# Design review: a helical minibinder for a Methanobacterium response regulatory domain

The target is the response regulatory domain-containing protein from Methanobacterium.

Target sequence: MENIKILVVEDENIVALDIENRLKGLGFTVLPVISSGEEAVEKAYEYKPDLVLMDILLKGKINGIDAAKKIVGNLKIPIIYLTASTNREVLERARKIGRCSYITKP

Starting binder: DKERNKRLLKKFIKFFEEELKKESDPKTKKFIKKSIKFAKKLLESEDEEEEYAEVFADVLAFMLHYALTGEPPSPEEMKEKIKKMKKLLNQ

The predicted pose of the binder on its target:
Amino acid sequence: MENIKILVVEDENIVALDIENRLKGLGFTVLPVISSGEEAVEKAYEYKPDLVLMDILLKGKINGIDAAKKIVGNLKIPIIYLTASTNREVLERARKIGRCSYITKP
Amino acid sequence: DKERNKRLLKKFIKFFEEELKKESDPKTKKFIKKSIKFAKKLLESEDEEEEYAEVFADVLAFMLHYALTGEPPSPEEMKEKIKKMKKLLNQ
Repeated sequence: MENIKILVVEDENIVALDIENRLKGLGFTVLPVISSGEEAVEKAYEYKPDLVLMDILLKGKINGIDAAKKIVGNLKIPIIYLTASTNREVLERARKIGRCSYITKP
Repeated sequence: DKERNKRLLKKFIKFFEEELKKESDPKTKKFIKKSIKFAKKLLESEDEEEEYAEVFADVLAFMLHYALTGEPPSPEEMKEKIKKMKKLLNQ
């Protein structure tokens, strides 16, 4: 049985480590954690993960929503945003990109 | 790809079936049971349409939220997603 590969995109180290540990404990393969939207696009193409778990707010020139648009456009990989925000309009727009949803950060 | 989506659903279904055995809270049991039901219907559909892809992501989000935190998502977070799931999956 082929194991599930998850790409985690989170720029806060403590949060990233916590998520990584929880996912590994559940039996997922966690690819090297990355911290920017630009790198998320690059590594999604390179690694072709089964799932991308991505902070909606990322450092750098592009945010998680922008990164998601680029990834979904070519790879059909499901993306789950991590969000601390309850701004419903922003979250629904992010979800409508297709193959995207969100969860609230632990 | 369809095979990847199947692997994701099967892994979460297996996890949720085991969690259901441990859970005593009626509301949480209902969430787990409903999540399994939605996931199994998606597993059967093998649908590539954009509308199913959106619902697929929502089901994954619910199951992943529970897997990471041990608790169902808030009612507010679930409300809009469940409405579309029920319509599309005839639940």

Structures and outcomes here are both computed; nothing was measured, and the verdicts come from predicted interface scores, not affinities.

## L8A, K11L, L43D, A57V

This four-edit variant ranked worse than the parent, here the starting design, which was kept. On binder helix 1, A8 and L11 still touched target I4, but L11 lost K11's contacts with G27 and F28, including a side-chain hydrogen bond to the G27 backbone. On helix 3, V57 touched more of the target than A57 had, adding P78, I80 and S101 to R99 and C100. The lost polar contact may have mattered, though the edits cannot be separated. L43D, on helix 2, was away from the interface.

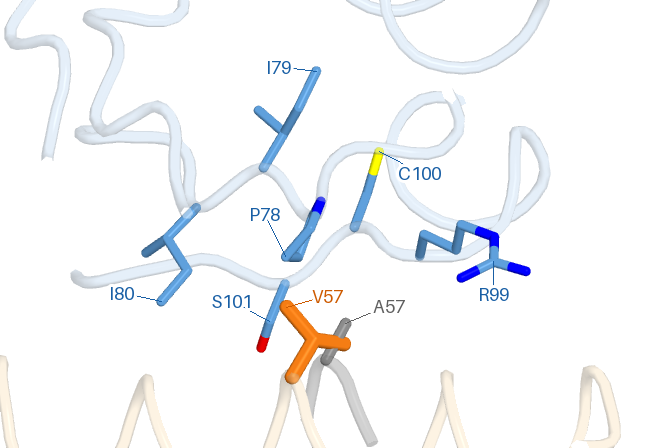
Close-up of A57V, with the old side chain in gray, the new one in orange and target residues P78, I79, I80, R99, C100 and S101 in blue. In every panel, a dashed line is a polar contact in that particular model; the text counts only contacts that most of the models share.

## R7W, A57W, E77Y

The triple edit is predicted to be strongly damaging, so the starting design stayed the parent. R7, on helix 1, had paired its charge with target D50; W7 kept only the contacts with E2 and I4. W57 reached P78 as well as R99 and C100, while neighboring binder residues A53 and F56 lost their contacts with R99 and P78. On helix 4, Y77 still touched Y102 but gave up E77's hydrogen bond to T104. A likely reason is that the bulky indole at position 57 crowded a site filled by a small alanine.

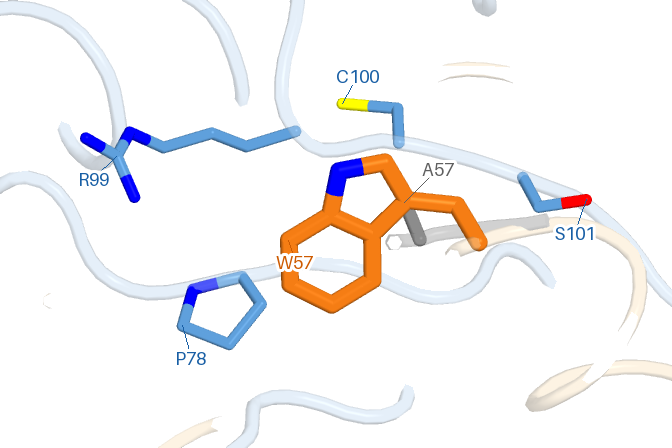
Close-up of A57W with target residues P78, R99, C100 and S101.

## R7H, L8M, E76R, E80L

This variant is predicted to be neutral overall, and the parent was not replaced. On helix 1, H7 lost the salt bridge with D50, but nearby R4 formed one instead, and M8 reached D50 and L51 as well as I4. On helix 4, L80 gave up E80's salt bridge with target R88, and R76 placed a second positive charge near that same arginine. The gains on helix 1 may have offset the poorer charge pairing on helix 4.

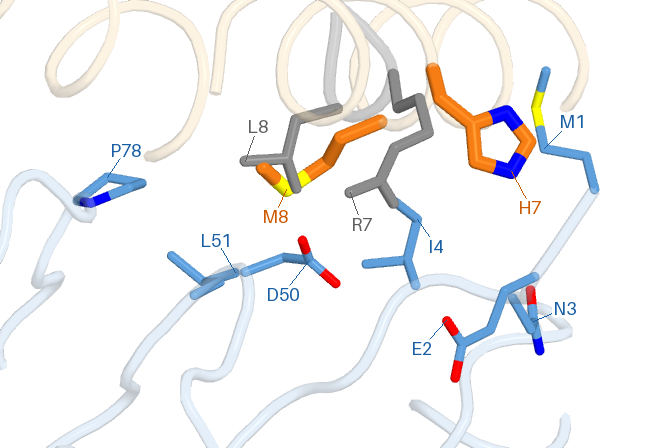
Close-up of R7H and L8M with target residues M1, E2, N3, I4, D50, L51 and P78.

## R4Y, K11W, F12Y

These three helix 1 edits were computed to leave binding about level, and the starting design remained the parent. Y4 kept contact with D50 and hydrogen-bonded to it and to the backbone of P49 and D50, replacing R4's bond to the K76 backbone. W11 covered M1, N3, I4 and F28, whereas Y12 lost F12's contact with F28. The broad aromatic surface of W11 probably made up for some of what position 12 lost.

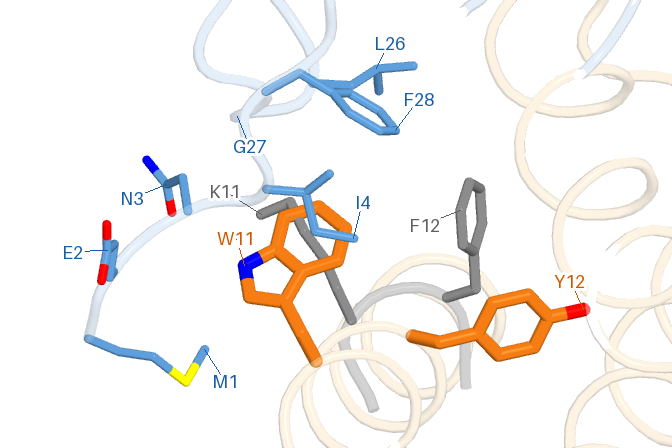
Close-up of K11W and F12Y with target residues M1, E2, N3, I4, L26, G27 and F28.

## A53T, A57P, L64R, E77T

This combination is predicted to be highly deleterious, and it was dropped. The model gave no placement reliable enough to say what the new residues touched. In the parent, helix 3 had set A53 against R99, A57 against R99 and C100, and L64 against the greasy trio L53, I80 and I103, while E77 on helix 4 met Y102 and T104. Proline tends to break helices, and position 57 lies within one, which offers a plausible but unisolated reason.

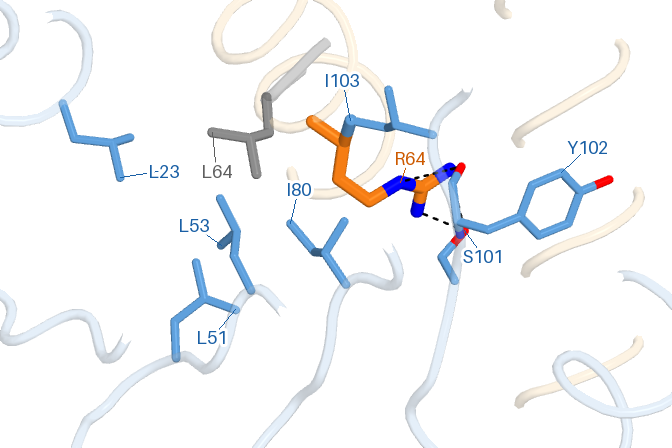
Close-up of L64R with target residues L23, L51, L53, I80, S101, Y102 and I103.

## L8A, A57M, E77M

Binding is predicted to be greatly diminished by this set, so the parent was unchanged. A8 no longer reached I4. M57 spread over P78, I80, R99 and C100, yet A53 lost R99 and F56 lost P78 nearby. M77 made only glancing contact with Y102 and T104, where E77 had hydrogen-bonded to T104. As with other larger residues at position 57, more contact there did not bring a better rank; the longer side chain may have disturbed its neighbors.

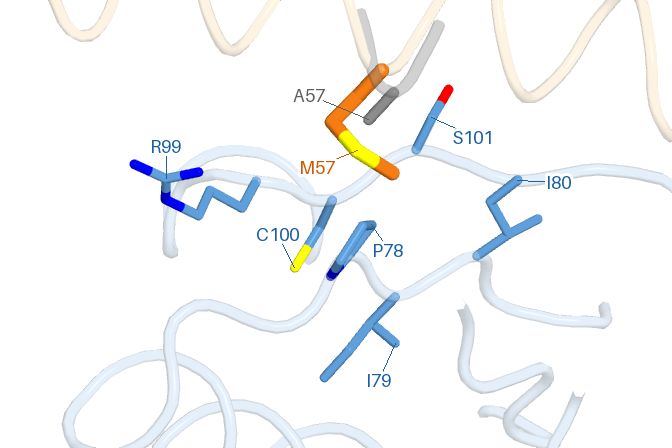
Close-up of A57M with target residues P78, I79, I80, R99, C100 and S101.

## A57S, L64D, H65W, K81L

This variant ranked far worse, leaving the starting design as the parent. Its predicted placement was too uncertain for the new contacts to be read. Before the edits, L64 had sat against L53, I80 and I103, H65 had touched I103, and K81 on helix 4 had hydrogen-bonded to S101 and to the Y102 backbone. Putting a charged aspartate where leucine met three hydrophobic residues is a likely contributor, although four edits changed at once.

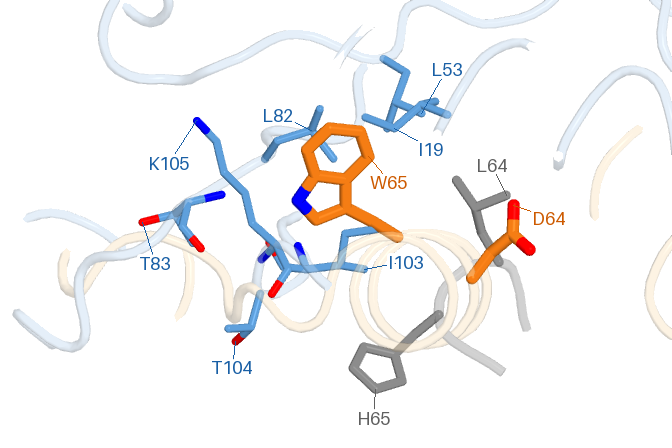
Close-up of L64D and H65W, laid onto the earlier design's pose, with target residues I19, L53, L82, T83, I103, T104 and K105.

## L8I, K10N, E54Q, H65Q

Together these edits are predicted to be advantageous, and the variant became the new parent. I8 held L8's contact with I4, and N10, like K10, faced no target residue. On helix 3, Q54 exchanged E54's salt bridge with R95 for side-chain hydrogen bonds to the backbone of R99 and C100. Q65 kept I103 and added T104, bonding to its backbone. The two glutamines' amide groups suit exposed backbone, a reasonable explanation for the gain, though no variant tested them alone.

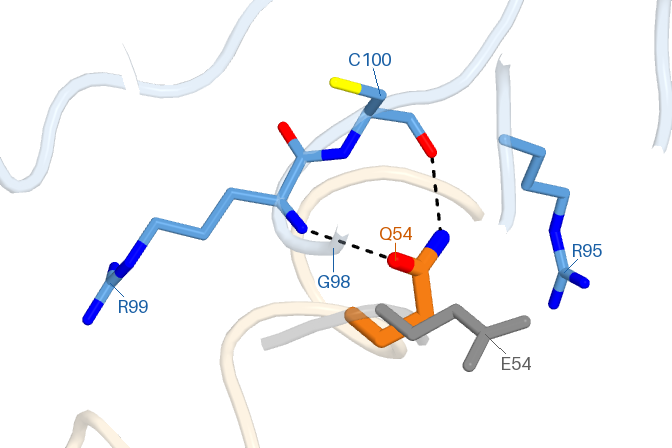
Close-up of E54Q with target residues R95, G98, R99 and C100.

## K11I, L43V, K81R

This variant ranked better again and was carried forward as the parent. I11 settled on F28, giving up K11's contact with I4 and its bond to the G27 backbone. K81 had held no steady contact in the previous parent; R81 touched Y102 and hydrogen-bonded to its backbone. L43V was away from the target. The renewed hold on Y102 may have helped, and it came despite R7 losing its salt bridge with D50.

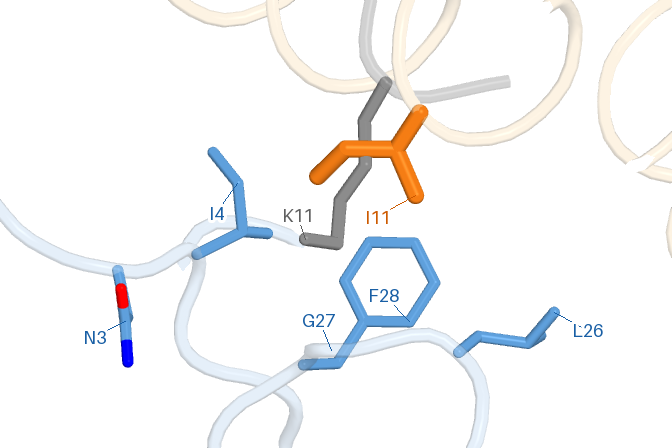
Close-up of K11I with target residues N3, I4, L26, G27 and F28.

## F15V, L68M, R81A

The set is computed to be unfavorable, and the parent stood. V15 still touched L26, and M68, near the end of helix 3, reached I19, R22 and P106 while its backbone kept the hydrogen bond to R22. A81, however, lost all steady contact with Y102, and the salt bridges from E80 to R88 and K84 to E92 disappeared. Alanine's side chain is too short to replace arginine's polar reach, a likely part of the loss.

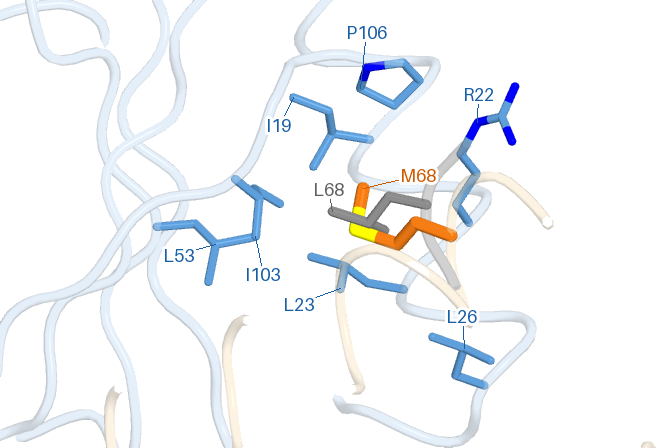
Close-up of L68M with target residues I19, R22, L23, L26, L53, I103 and P106.

## F56I, A57V, L64Y, G70W

This variant is predicted to be severely damaging and was not adopted. I56 lost F56's contact with P78. V57 added P78 and S101, and Y64 touched I6, L23, F28, L51 and I80 but no longer I103. W70, in the loop after helix 3, only grazed R22, as G70 had. L60 meanwhile lost both L51 and I80. Tyrosine's extra bulk at position 64 may have displaced the neighboring hydrophobic contacts.

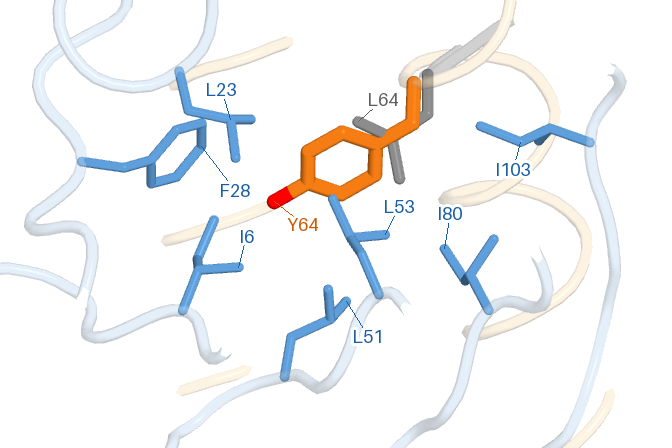
Close-up of L64Y with target residues I6, L23, F28, L51, L53, I80 and I103.

## F15I, L60I, R81S, L88F

Binding is predicted to be diminished here, so the parent carried on. I15 kept L26, but I60 made only slight contact with L51 and none with I80. S81 lost Y102, and F88 lost even L88's marginal contact with R95. R7 did regain its salt bridge with D50, evidently not enough to compensate. Serine, being short, probably could not span the distance arginine had covered at position 81.

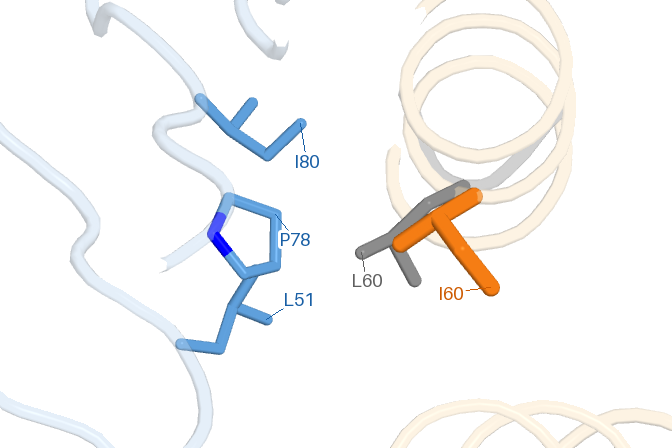
Close-up of L60I with target residues L51, P78 and I80.

## I32L, K41G, S45A

These edits ranked worse, and the parent was retained. None of the three positions touched the target before or after: I32 and K41 are on helix 2, and S45 is in the loop that follows. The one recorded shift was that R99's salt bridge passed from E49 to neighboring E50. The interface contacts therefore do not explain the drop.

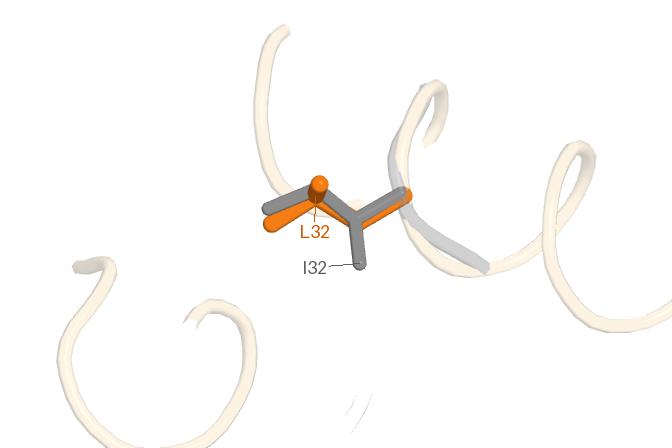
Close-up of I32L, where no target residue is close enough to be drawn.

## A61D, L64Y, E76P

The combination is predicted to be very harmful, and the parent was kept. D61 swapped A61's contact with I80 for one with S101, and Y64 gave up I80 for L23 while holding I103. E49's salt bridge with R99 and D58's hydrogen bond to S101 also vanished. P76 had no steady target contact. Introducing a charge beside hydrophobic I80 is a likely cost, though Y64 changed the same area.

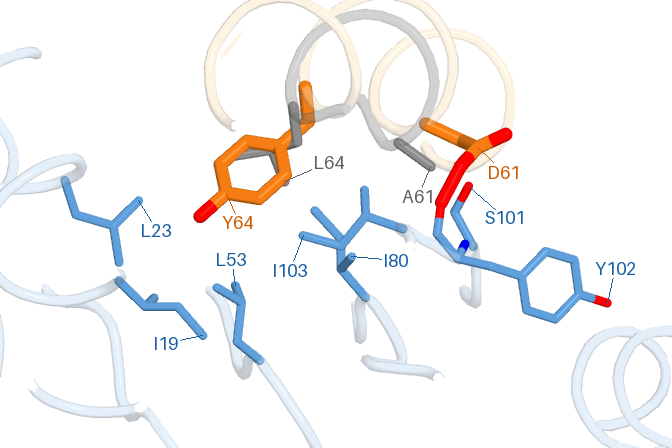
Close-up of A61D and L64Y with target residues I19, L23, L53, I80, S101, Y102 and I103.

## R4E, L68A, R81I, K84M

This variant ranked far worse and went no further. E4 set a negative charge near D50, where R4 had made contact and bonded to the K76 backbone. A68 lost its backbone hydrogen bond to R22 and merely grazed its surroundings. I81 let go of Y102, and M84 lost K84's salt bridge with E92. Repulsion between E4 and D50 is a plausible part of a loss spread over four sites.

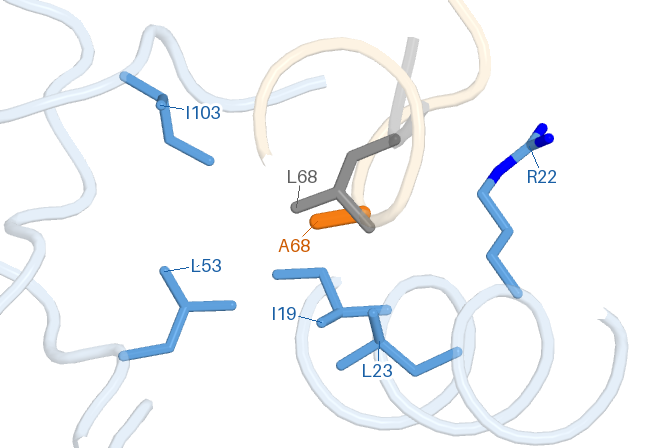
Close-up of L68A with target residues I19, R22, L23, L53 and I103.

## R4P, F56M, L60N, E76R

The set is predicted to be markedly deleterious, leaving the parent in place. P4 touched D50 and P78 but could not bond to the K76 backbone. M56 lost P78, and N60 barely met I80 and missed L51. R76 found no steady contact. Polar asparagine is a poor match for the hydrophobic L51 and I80, which may account for some of the fall.

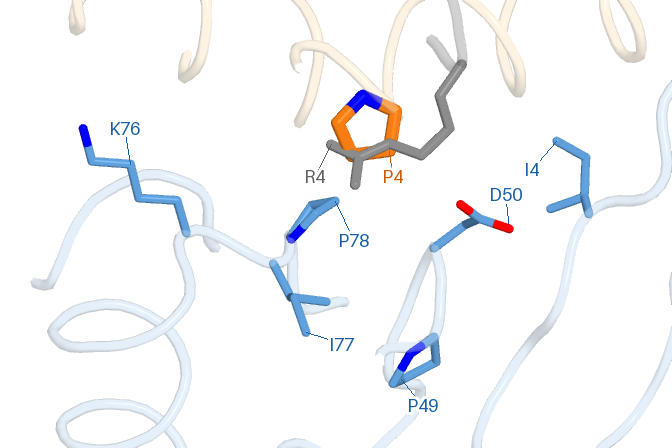
Close-up of R4P with target residues I4, P49, D50, K76, I77 and P78.

## I8V, Q54E, L60F, Q65H

This variant is computed to be strongly unfavorable, and the parent remained. V8 kept I4 and added F28. E54 restored a salt bridge with R95 but lost the hydrogen bonds to the R99 and C100 backbone, while H65 lost T104 altogether. F60 traded I80 for P78. The missing polar contacts with the target backbone offer a likely, though not isolated, reason.

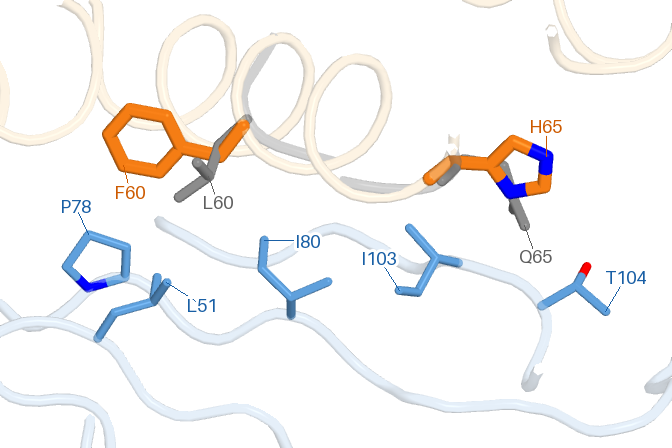
Close-up of L60F and Q65H with target residues L51, P78, I80, I103 and T104.

## F12L, K34R, E49D, K86E

These edits are predicted to be tolerated without a gain, so the parent was not replaced. L12 still covered F28. D49 lost the salt bridge with R99, but E50 took it up, which may explain the level result. R34 and E86 faced no target residue, while L64 lost I80 and I103.

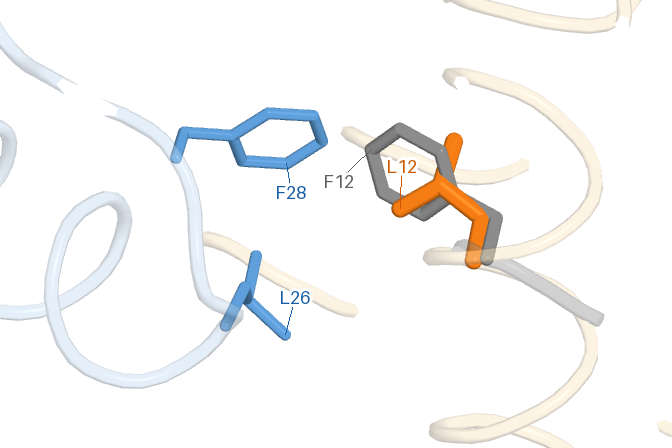
Close-up of F12L with target residues L26 and F28.

## F12V, F15H, E50Q, E77L

This variant ranked worse and was set aside. V12 and H15 kept their contacts with F28 and L26. Q50 lost E50's salt bridge with K76, E49 lost its own with R99, and L64 came away from I80 and I103. L77 only grazed R88 and Y102. Neutral glutamine cannot pair with a lysine's charge, a probable contributor.

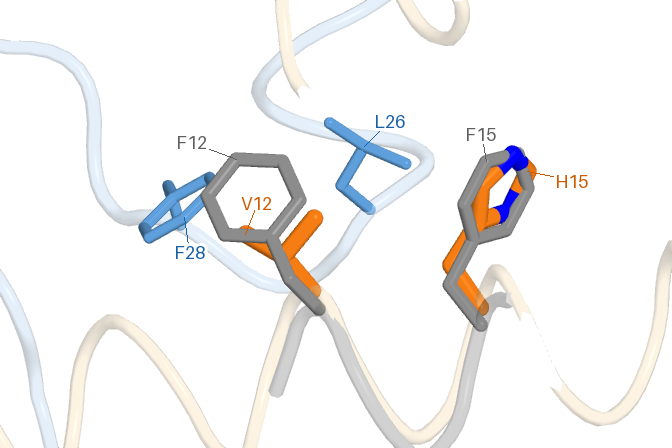
Close-up of F12V and F15H with target residues L26 and F28.

## The resulting design

The best design overall was the variant that added K11I, L43V and K81R to L8I, K10N, E54Q and H65Q. It is predicted to be far better than the starting design.

Final binder: DKERNKRILNIFIKFFEEELKKESDPKTKKFIKKSIKFAKKLVESEDEEEEYAQVFADVLAFMLQYALTGEPPSPEEMKERIKKMKKLLNQ

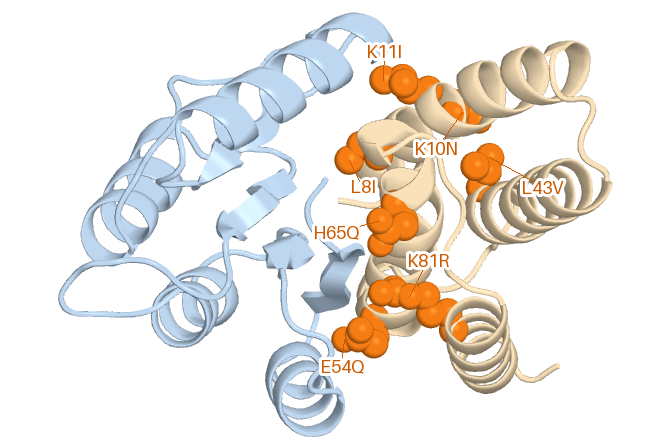
The whole final complex, with the target in pale blue, the binder in pale orange and the side chains that differ from the start as orange spheres.

## What this target wants from a binder

The predictions favor a hydrophobic strip on helix 3. L60 and L64 should face L51, I80 and I103, with F56 on P78 and L68 by L23. Every replacement tried at these positions ranked lower, always alongside other edits. Charge at 61 or 64 is best avoided, and so is tyrosine at 64. Position 57 favors small alanine: serine, proline and larger residues all came in lower-ranked sets, even when they touched more of the target.

Polar side chains should frame that strip. Q54 and Q65 reach the backbone of R99, C100 and T104, and R81 holds Y102; sets replacing R81 with alanine, serine or isoleucine all ranked lower. Acids at 49 and 50 suit R99 and K76. At position 4, arginine fits beside D50, tyrosine came out level, and glutamate and proline appeared in much weaker sets.

On helix 1, hydrophobic residues at 8, 11, 12 and 15 cover I4, L26 and F28. Isoleucine at 8 and 11 came with the gains, phenylalanine remains the safest choice at 15, and position 12 accepted leucine or tyrosine in level sets. Because most edits were tested in groups, these are leanings to test singly, not settled rules.